User: The target is an anti-sigma factor antagonist from an Armatimonadota bacterium, possibly a single domain of it: MTVKLRDATGVAVIEPEGRLDARTAGALRRRLKDLIEGGRHQIVADLRRVEFVDSVGLAALVSGLKLARTHAGDLRLAALQDPVRMIFEITRLYRTFDIHEDPADAVEAFARSMAPRPHAAGVQSVARA

The starting binder is a nanobody: EVQLVESGGGLVQPGGSLRLSCVGSGRTSSIWYMGWYRQAPGQEPEFLARIFRSGFLDYADSVKGRFTISRDLAKSTVYLQMDYLKPEDTAVYYCNAKSLKTQSEAWGQGTQVTVSS

Predicted complex (target, then binder):
């Protein structure tokens, strides 16, 4: 799997395509690791062209998320197709990731991400930073 | 932006039932999910239930079997049916909603539920 990369106002946007599964997860995992260890800690995965994700693909995304957060960054997701979005609902990973309809919204959110969520309405998910 | 108004809270005896309502207004067409939380004094907020646009339901283990979330899409309204209420269910109950178009979740002002003799 070739993973396209573009820069949007200092945020790395990756654009995987097709399937995130056992055959492609290794390439995704390595790309995320290289970005993060190379200093790019604010990352958006634009999933508009990703039509399928299985448990191995999810694990690659979770691994990248954990690594980005270790470096005081984040991995945010955007443009999930309906079948993929349902997987995040069923697995409860929607609690773990920040998910947006458009990659631009996710990029803009990094500019505003120094403000925590309202405390009185708090969510107990591990995604709290 | 979405505005949420809860209603249906009040005083109920142990073992009783209560139905909470949450009416959404504003830009409700892009709502991904709506749900309920509660917070008792001196406690952390607790997730209760969530209904996604897809129809998928997510319940906290602590209320599964006693609480039921449902919706009326035409009215942009979500409900929480609470059965077999106990004194430990006493809390302020909050509705929330998440839109795919905005960065933040919308929250209602809360409605008090008190379960007491």

Where does it sit?

Expert: Its CDR1 and CDR2 meet the target's helical residues R85, E89, I90, Y94 and R95, while CDR3 lies by the target's H100 and E101. Numbering is sequential along each chain, not an antibody scheme. All structures and binding effects here are computed, not measured. Each design builds on the incumbent, the best so far.

User: Does K to R at position 98 tighten the predicted hold?

Expert: Seemingly not; the grip stays similar, so K stays. This CDR3 lysine has no steady contact. Arginine hydrogen-bonds to the backbone of target I99 and the pose shifts, without net benefit.

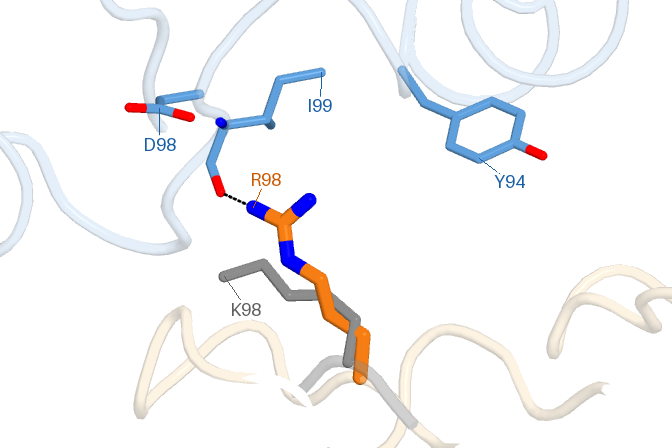
K to R at position 98 beside target Y94, D98 and I99, with the old side chain gray, the new orange and the target blue. The close-ups each come from a single predicted structure, whose polar contacts are dashed; the text follows the consensus of the predictions, so the two can differ.

User: Classify the predicted effect on binding of Y to E at position 59 with S to E at position 104.

Expert: Increased, and both carry forward. In CDR2, position 59 gives up a faint touch on target R92. In CDR3, previously unengaged position 104 now grazes target R112, an opposite charge. The pose shifts, and binder K101 and Q103 gain contacts with target H100 and I99. That resettling may explain the gain, but neither mutation can be credited alone.

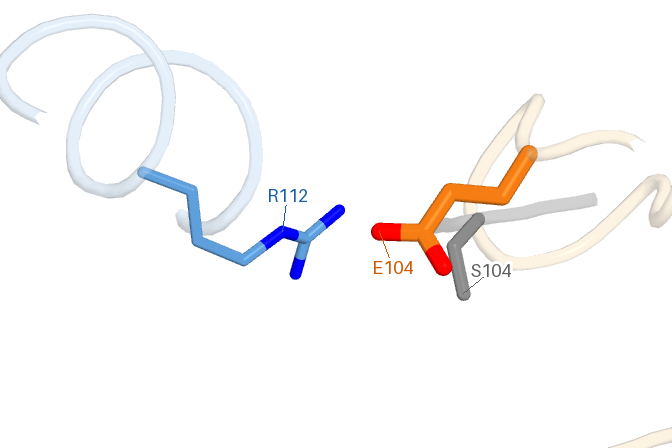
S to E at position 104, with target R112.

User: True or false: F to L at position 52 changes predicted binding very little.

Expert: True, so F stays. Both pack against target E89 and Y94, suggesting this CDR2 position need not be aromatic. Binder W32 loses contacts while F56 and D58 gain some.

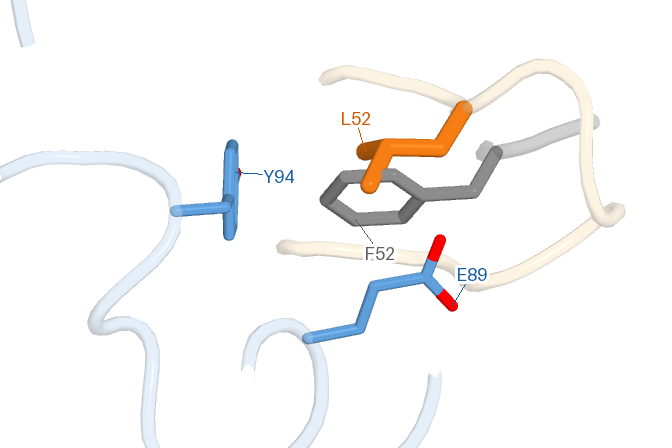
F to L at position 52, with target E89 and Y94.

User: Is W to L at position 32 predicted to beat the incumbent?

Expert: No, it is far weaker, with no reliable pose. This CDR1 tryptophan spans target R85, E89, Y94 and I99 and hydrogen-bonds to E89. Leucine probably lacks the breadth, and it has no side-chain donor.

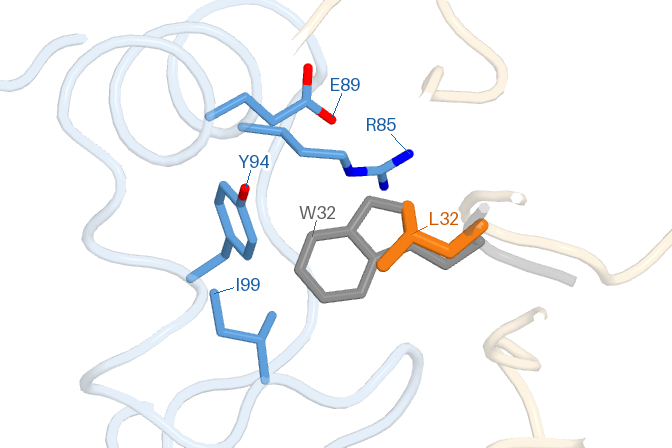
W to L at position 32, with target R85, E89, Y94 and I99.

User: Does S to K at position 54 with K to Q at position 98 give a tighter predicted grip?

Expert: Seemingly not; it loosens greatly, and the model cannot place the binder confidently. Binder S54 in CDR2 hydrogen-bonds to target E89, whereas K98 has no steady partner. Lysine may be too long at 54 despite its complementary charge, though either mutation could be responsible.

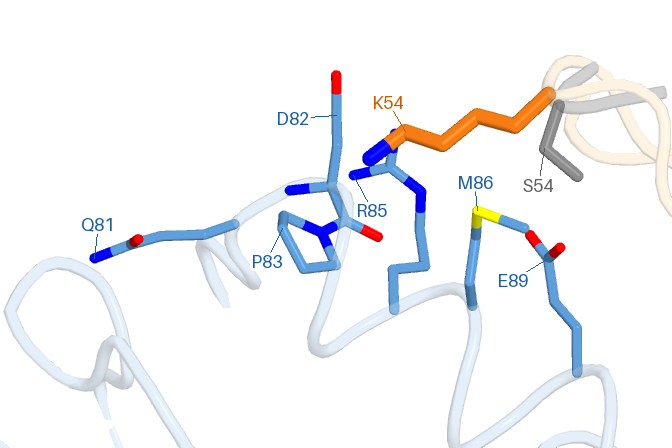
S to K at position 54, laid onto the earlier pose, near target R85, M86 and E89.

User: How would you classify predicted binding after R to T at position 50 and L to S at position 100?

Expert: Decreased. In CDR2, threonine keeps arginine's packing and hydrogen bond with target Y94 and removes a like charge near target R95. In CDR3, serine keeps the backbone pairing with target E101 and adds a hydrogen bond, but loses leucine's packing on target R85 and I99. The pose shifts and binder D58 loses its salt bridge to target R95. Those losses plausibly outweigh the gains.

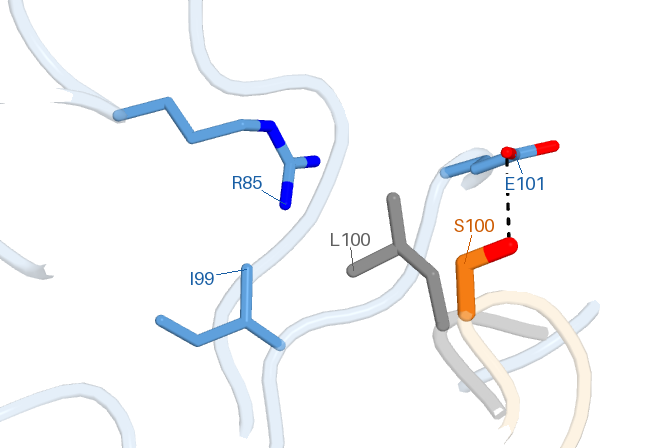
L to S at position 100, with target R85, I99 and E101.

User: True or false: F to W at position 56 with K to R at position 101 hardly alters predicted binding.

Expert: False; it improves, and both are kept. The larger CDR2 ring extends packing from target E89 and I90 to M86. In CDR3, arginine retains the backbone hydrogen bond to target H100 and packing on D105, though not lysine's salt bridge there. Binder R53 gains a salt bridge with target E101. Broader packing may help, but the credit cannot be divided.

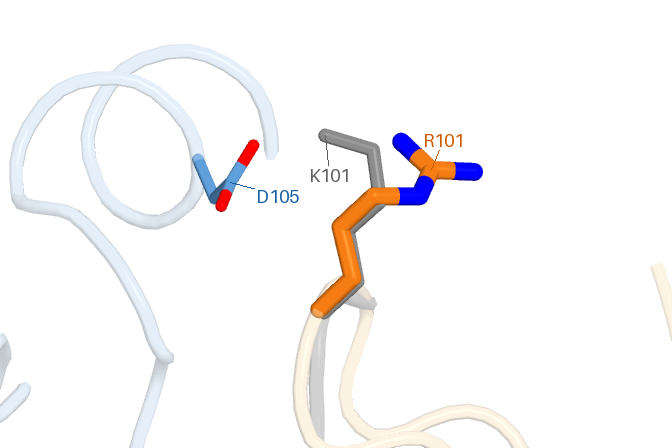
K to R at position 101, with target D105.

User: Is the design with R to N at position 53 and D to L at position 58 a stronger predicted binder?

Expert: No, much weaker. Both CDR2 mutations remove charges. N53 loses the salt bridge to target E101 and only brushes R85. L58 only brushes target R92 and Y94, where aspartate bridged R92 and R95 and hydrogen-bonded to Y94. The pose shifts, probably for want of these polar anchors.

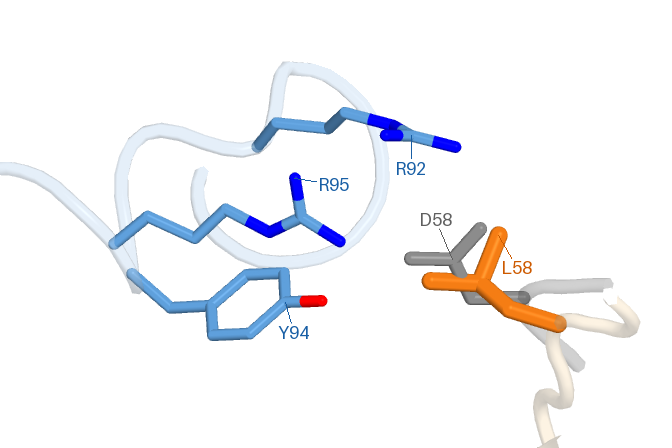
D to L at position 58, with target R92, Y94 and R95.

User: Do F to M at position 52 and S to A at position 54 tighten the modelled hold?

Expert: Seemingly not; it loosens sharply, leaving no trustworthy pose. Alanine lacks the hydroxyl that bonds to target E89, and flexible methionine may pack less well on target E89 and Y94. Since leucine is tolerated at 52, the hydroxyl is a suspect, though unproven.

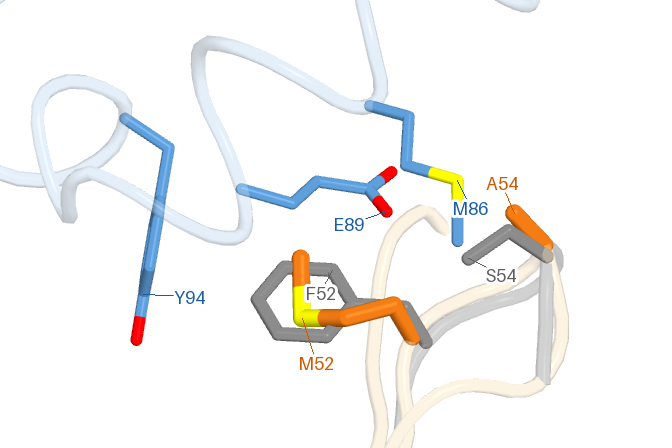
F to M at position 52 and S to A at position 54, laid onto the earlier pose, with target M86, E89 and Y94.

User: Classify the predicted effect of R to D at position 101 with Q to L at position 103.

Expert: Greatly decreased. Binder D101 loses the bond to target H100 and scarcely meets D105, which likely repels it. Binder Q103 lies along target D98, I99 and H100, hydrogen-bonding to the I99 backbone; leucine's side chain cannot make that bond and rests on target A109 instead.

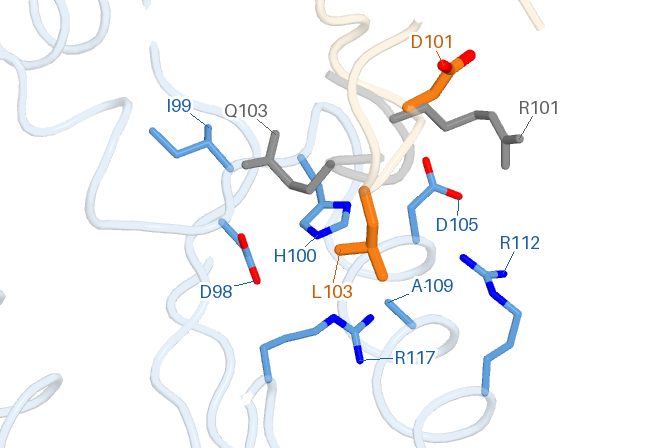
R to D at position 101 and Q to L at position 103, with target D98, I99, H100, D105 and A109.

User: True or false: T to I at position 102 leaves predicted binding nearly unchanged.

Expert: False; it deteriorates badly. This CDR3 threonine only grazes target H100 and R112, and isoleucine has no steady contact. Yet the pose shifts and binder R101 loses its hold on target H100 and D105, so threonine may support the loop's shape.

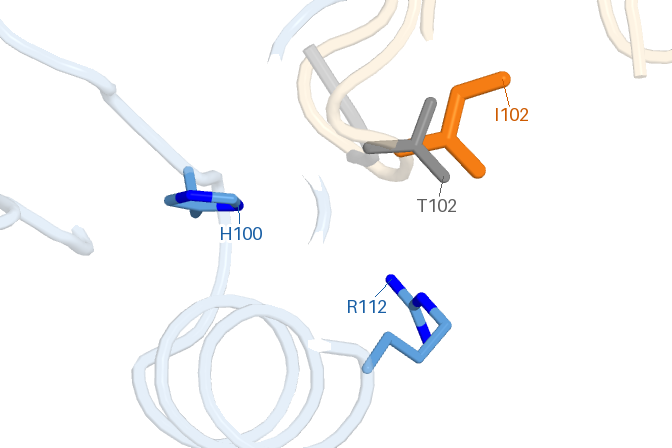
T to I at position 102, with target H100 and R112.

User: Is K to Y at position 98 with R to K at position 101 predicted to be stronger than the incumbent?

Expert: No, far weaker. Tyrosine makes only glancing contact with target I99 and H119. Binder K101 regains its salt bridge with target D105 but loses the bond to H100. The pose shifts and binder L100 loses its backbone pairing with target E101. Lysine serves at 101 in earlier designs, so the bulky ring may be displacing CDR3.

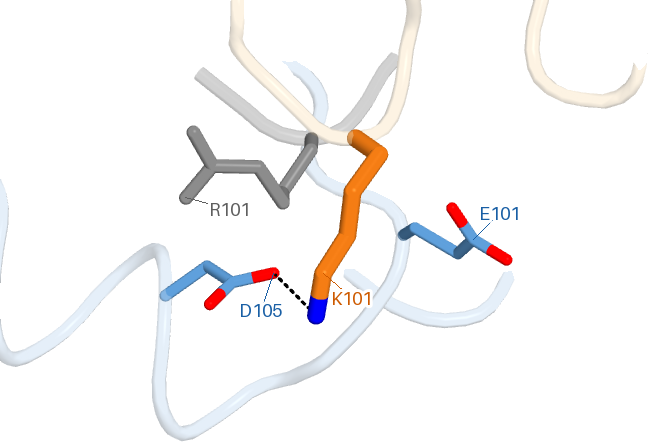
R to K at position 101, with target E101 and D105.

User: Does Y to I at position 33 strengthen the predicted grip?

Expert: Seemingly not; it loosens drastically, and no dependable pose emerges. This CDR1 tyrosine packs against target Y94, and a shorter, branched side chain presumably cannot replace its flat ring.

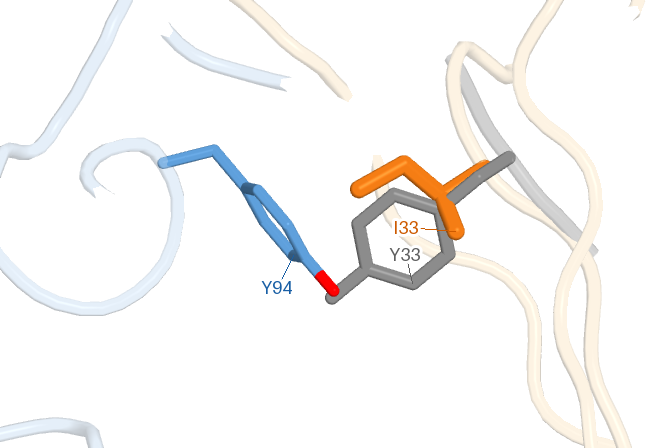
Y to I at position 33, laid onto the earlier pose, with target Y94.

User: Classify predicted binding after T to M at position 102 with E to N at position 105.

Expert: Greatly decreased. Methionine packs on target E108 and R112, while CDR3 position 105 has no steady partner either way. The pose shifts, breaking the links from binder R53, R101 and E104 to target E101, H100 and R112, respectively. As with isoleucine, a larger hydrophobic residue at 102 may unsettle the loop, though the mutation at 105 could contribute.

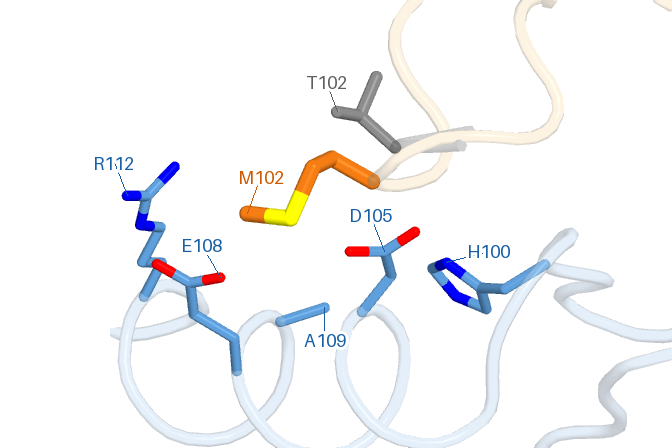
T to M at position 102, near target H100, E108 and R112.

User: True or false: F to I at position 52 with D to Y at position 58 makes little predicted difference.

Expert: False; binding deteriorates severely, with no credible pose. Tyrosine cannot reproduce aspartate's salt bridges to target R92 and R95, and isoleucine's branching may fit poorly against target E89 and Y94. Their effects cannot be separated.

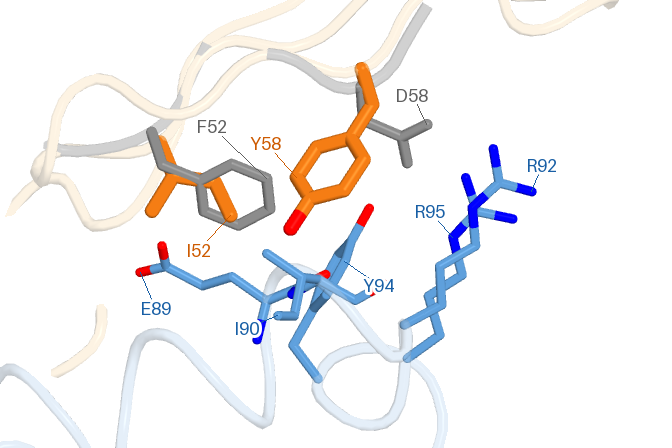
F to I at position 52 and D to Y at position 58, laid onto the earlier pose, with target E89, I90, R92, Y94 and R95.

User: Is the design with W to F at position 32 and W to F at position 56 stronger in prediction?

Expert: No, weaker. Binder F32 still packs on target R85, E89 and Y94 but loses I99 and the hydrogen bond to E89. Binder F56 no longer reaches target M86. Smaller rings seem to preserve the pose while covering less surface.

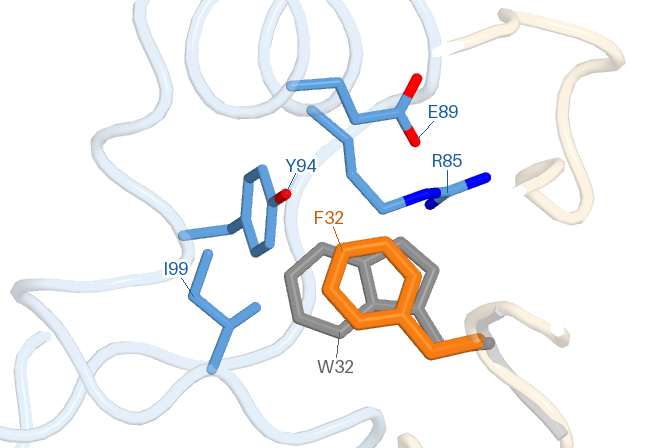
W to F at position 32, with target R85, E89, Y94 and I99.

User: Does K to R at position 98 tighten this incumbent's predicted hold?

Expert: Seemingly yes, and it is kept. Where lysine has no steady contact, arginine hydrogen-bonds to the backbone of target Y94 and F97, forms a salt bridge with target D98, and packs against target R128 despite their like charges. Binder Y37, in the framework, also engages target V126. The same mutation is neutral in the starting design, so the intervening changes probably position it to reach these partners.

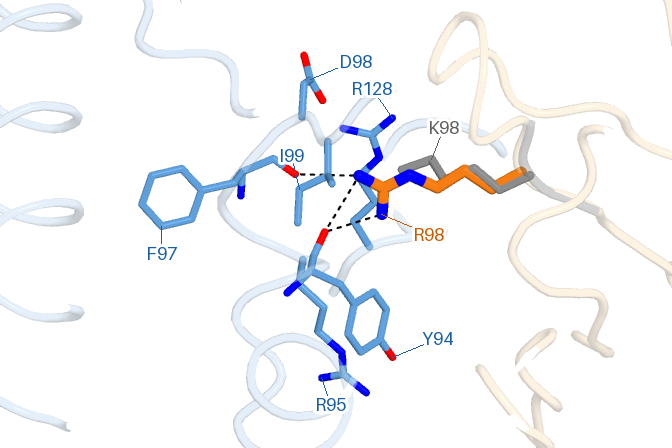
K to R at position 98, with target Y94, F97, D98 and R128.

User: Classify the predicted effect of R to Y at position 98 with Q to N at position 103.

Expert: Greatly decreased, and the pose becomes uncertain. Tyrosine lacks the charge and multiple donors that arginine offers target D98 and the nearby backbone. Asparagine may be too short to follow glutamine along target D98, I99 and H100.

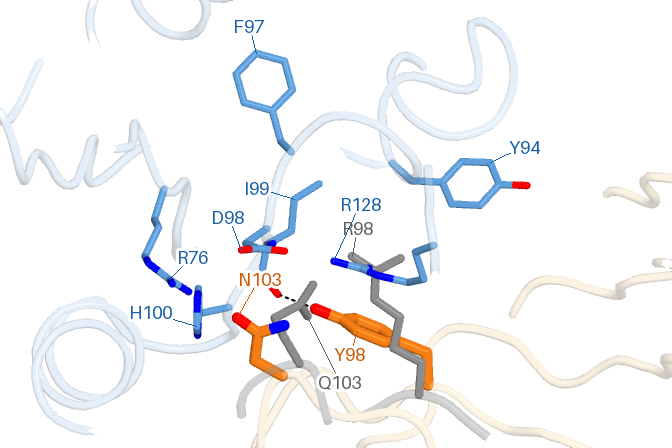
R to Y at position 98 and Q to N at position 103, near target Y94, F97, D98, I99 and H100.

User: Which design is best overall?

Expert: The one carrying W56, E59, R98, R101 and E104: EVQLVESGGGLVQPGGSLRLSCVGSGRTSSIWYMGWYRQAPGQEPEFLARIFRSGWLDEADSVKGRFTISRDLAKSTVYLQMDYLKPEDTAVYYCNARSLRTQEEAWGQGTQVTVSS

It is predicted to bind far better than the start, with a confidently modelled interface.

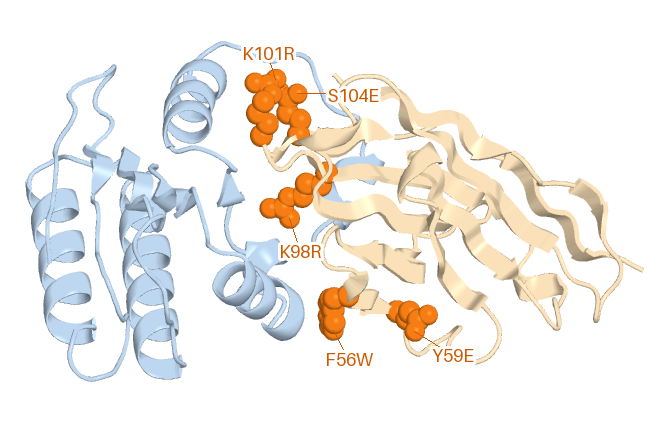
The final complex, target pale blue and binder pale orange, with side chains that differ from the start as orange spheres.

User: What does this target want from a binder?

Expert: The predictions favor broad aromatics around target E89 and Y94: binder W32, Y33 and probably W56, with F or L at 52. They favor a small hydroxyl at 54 for target E89, an acid at 58 for target R92 and R95, and arginine at 53 for target E101, though these rest on paired mutations.

Along the target's F97 to E101 stretch, they favor binder R98 once the loop is suitably placed, hydrophobic L100, a basic residue at 101, and Q103. They disfavor shrinking the CDR1 rings, removing the paired charges, tyrosine at 98, and larger hydrophobic replacements for T102, even though that threonine hardly meets the target.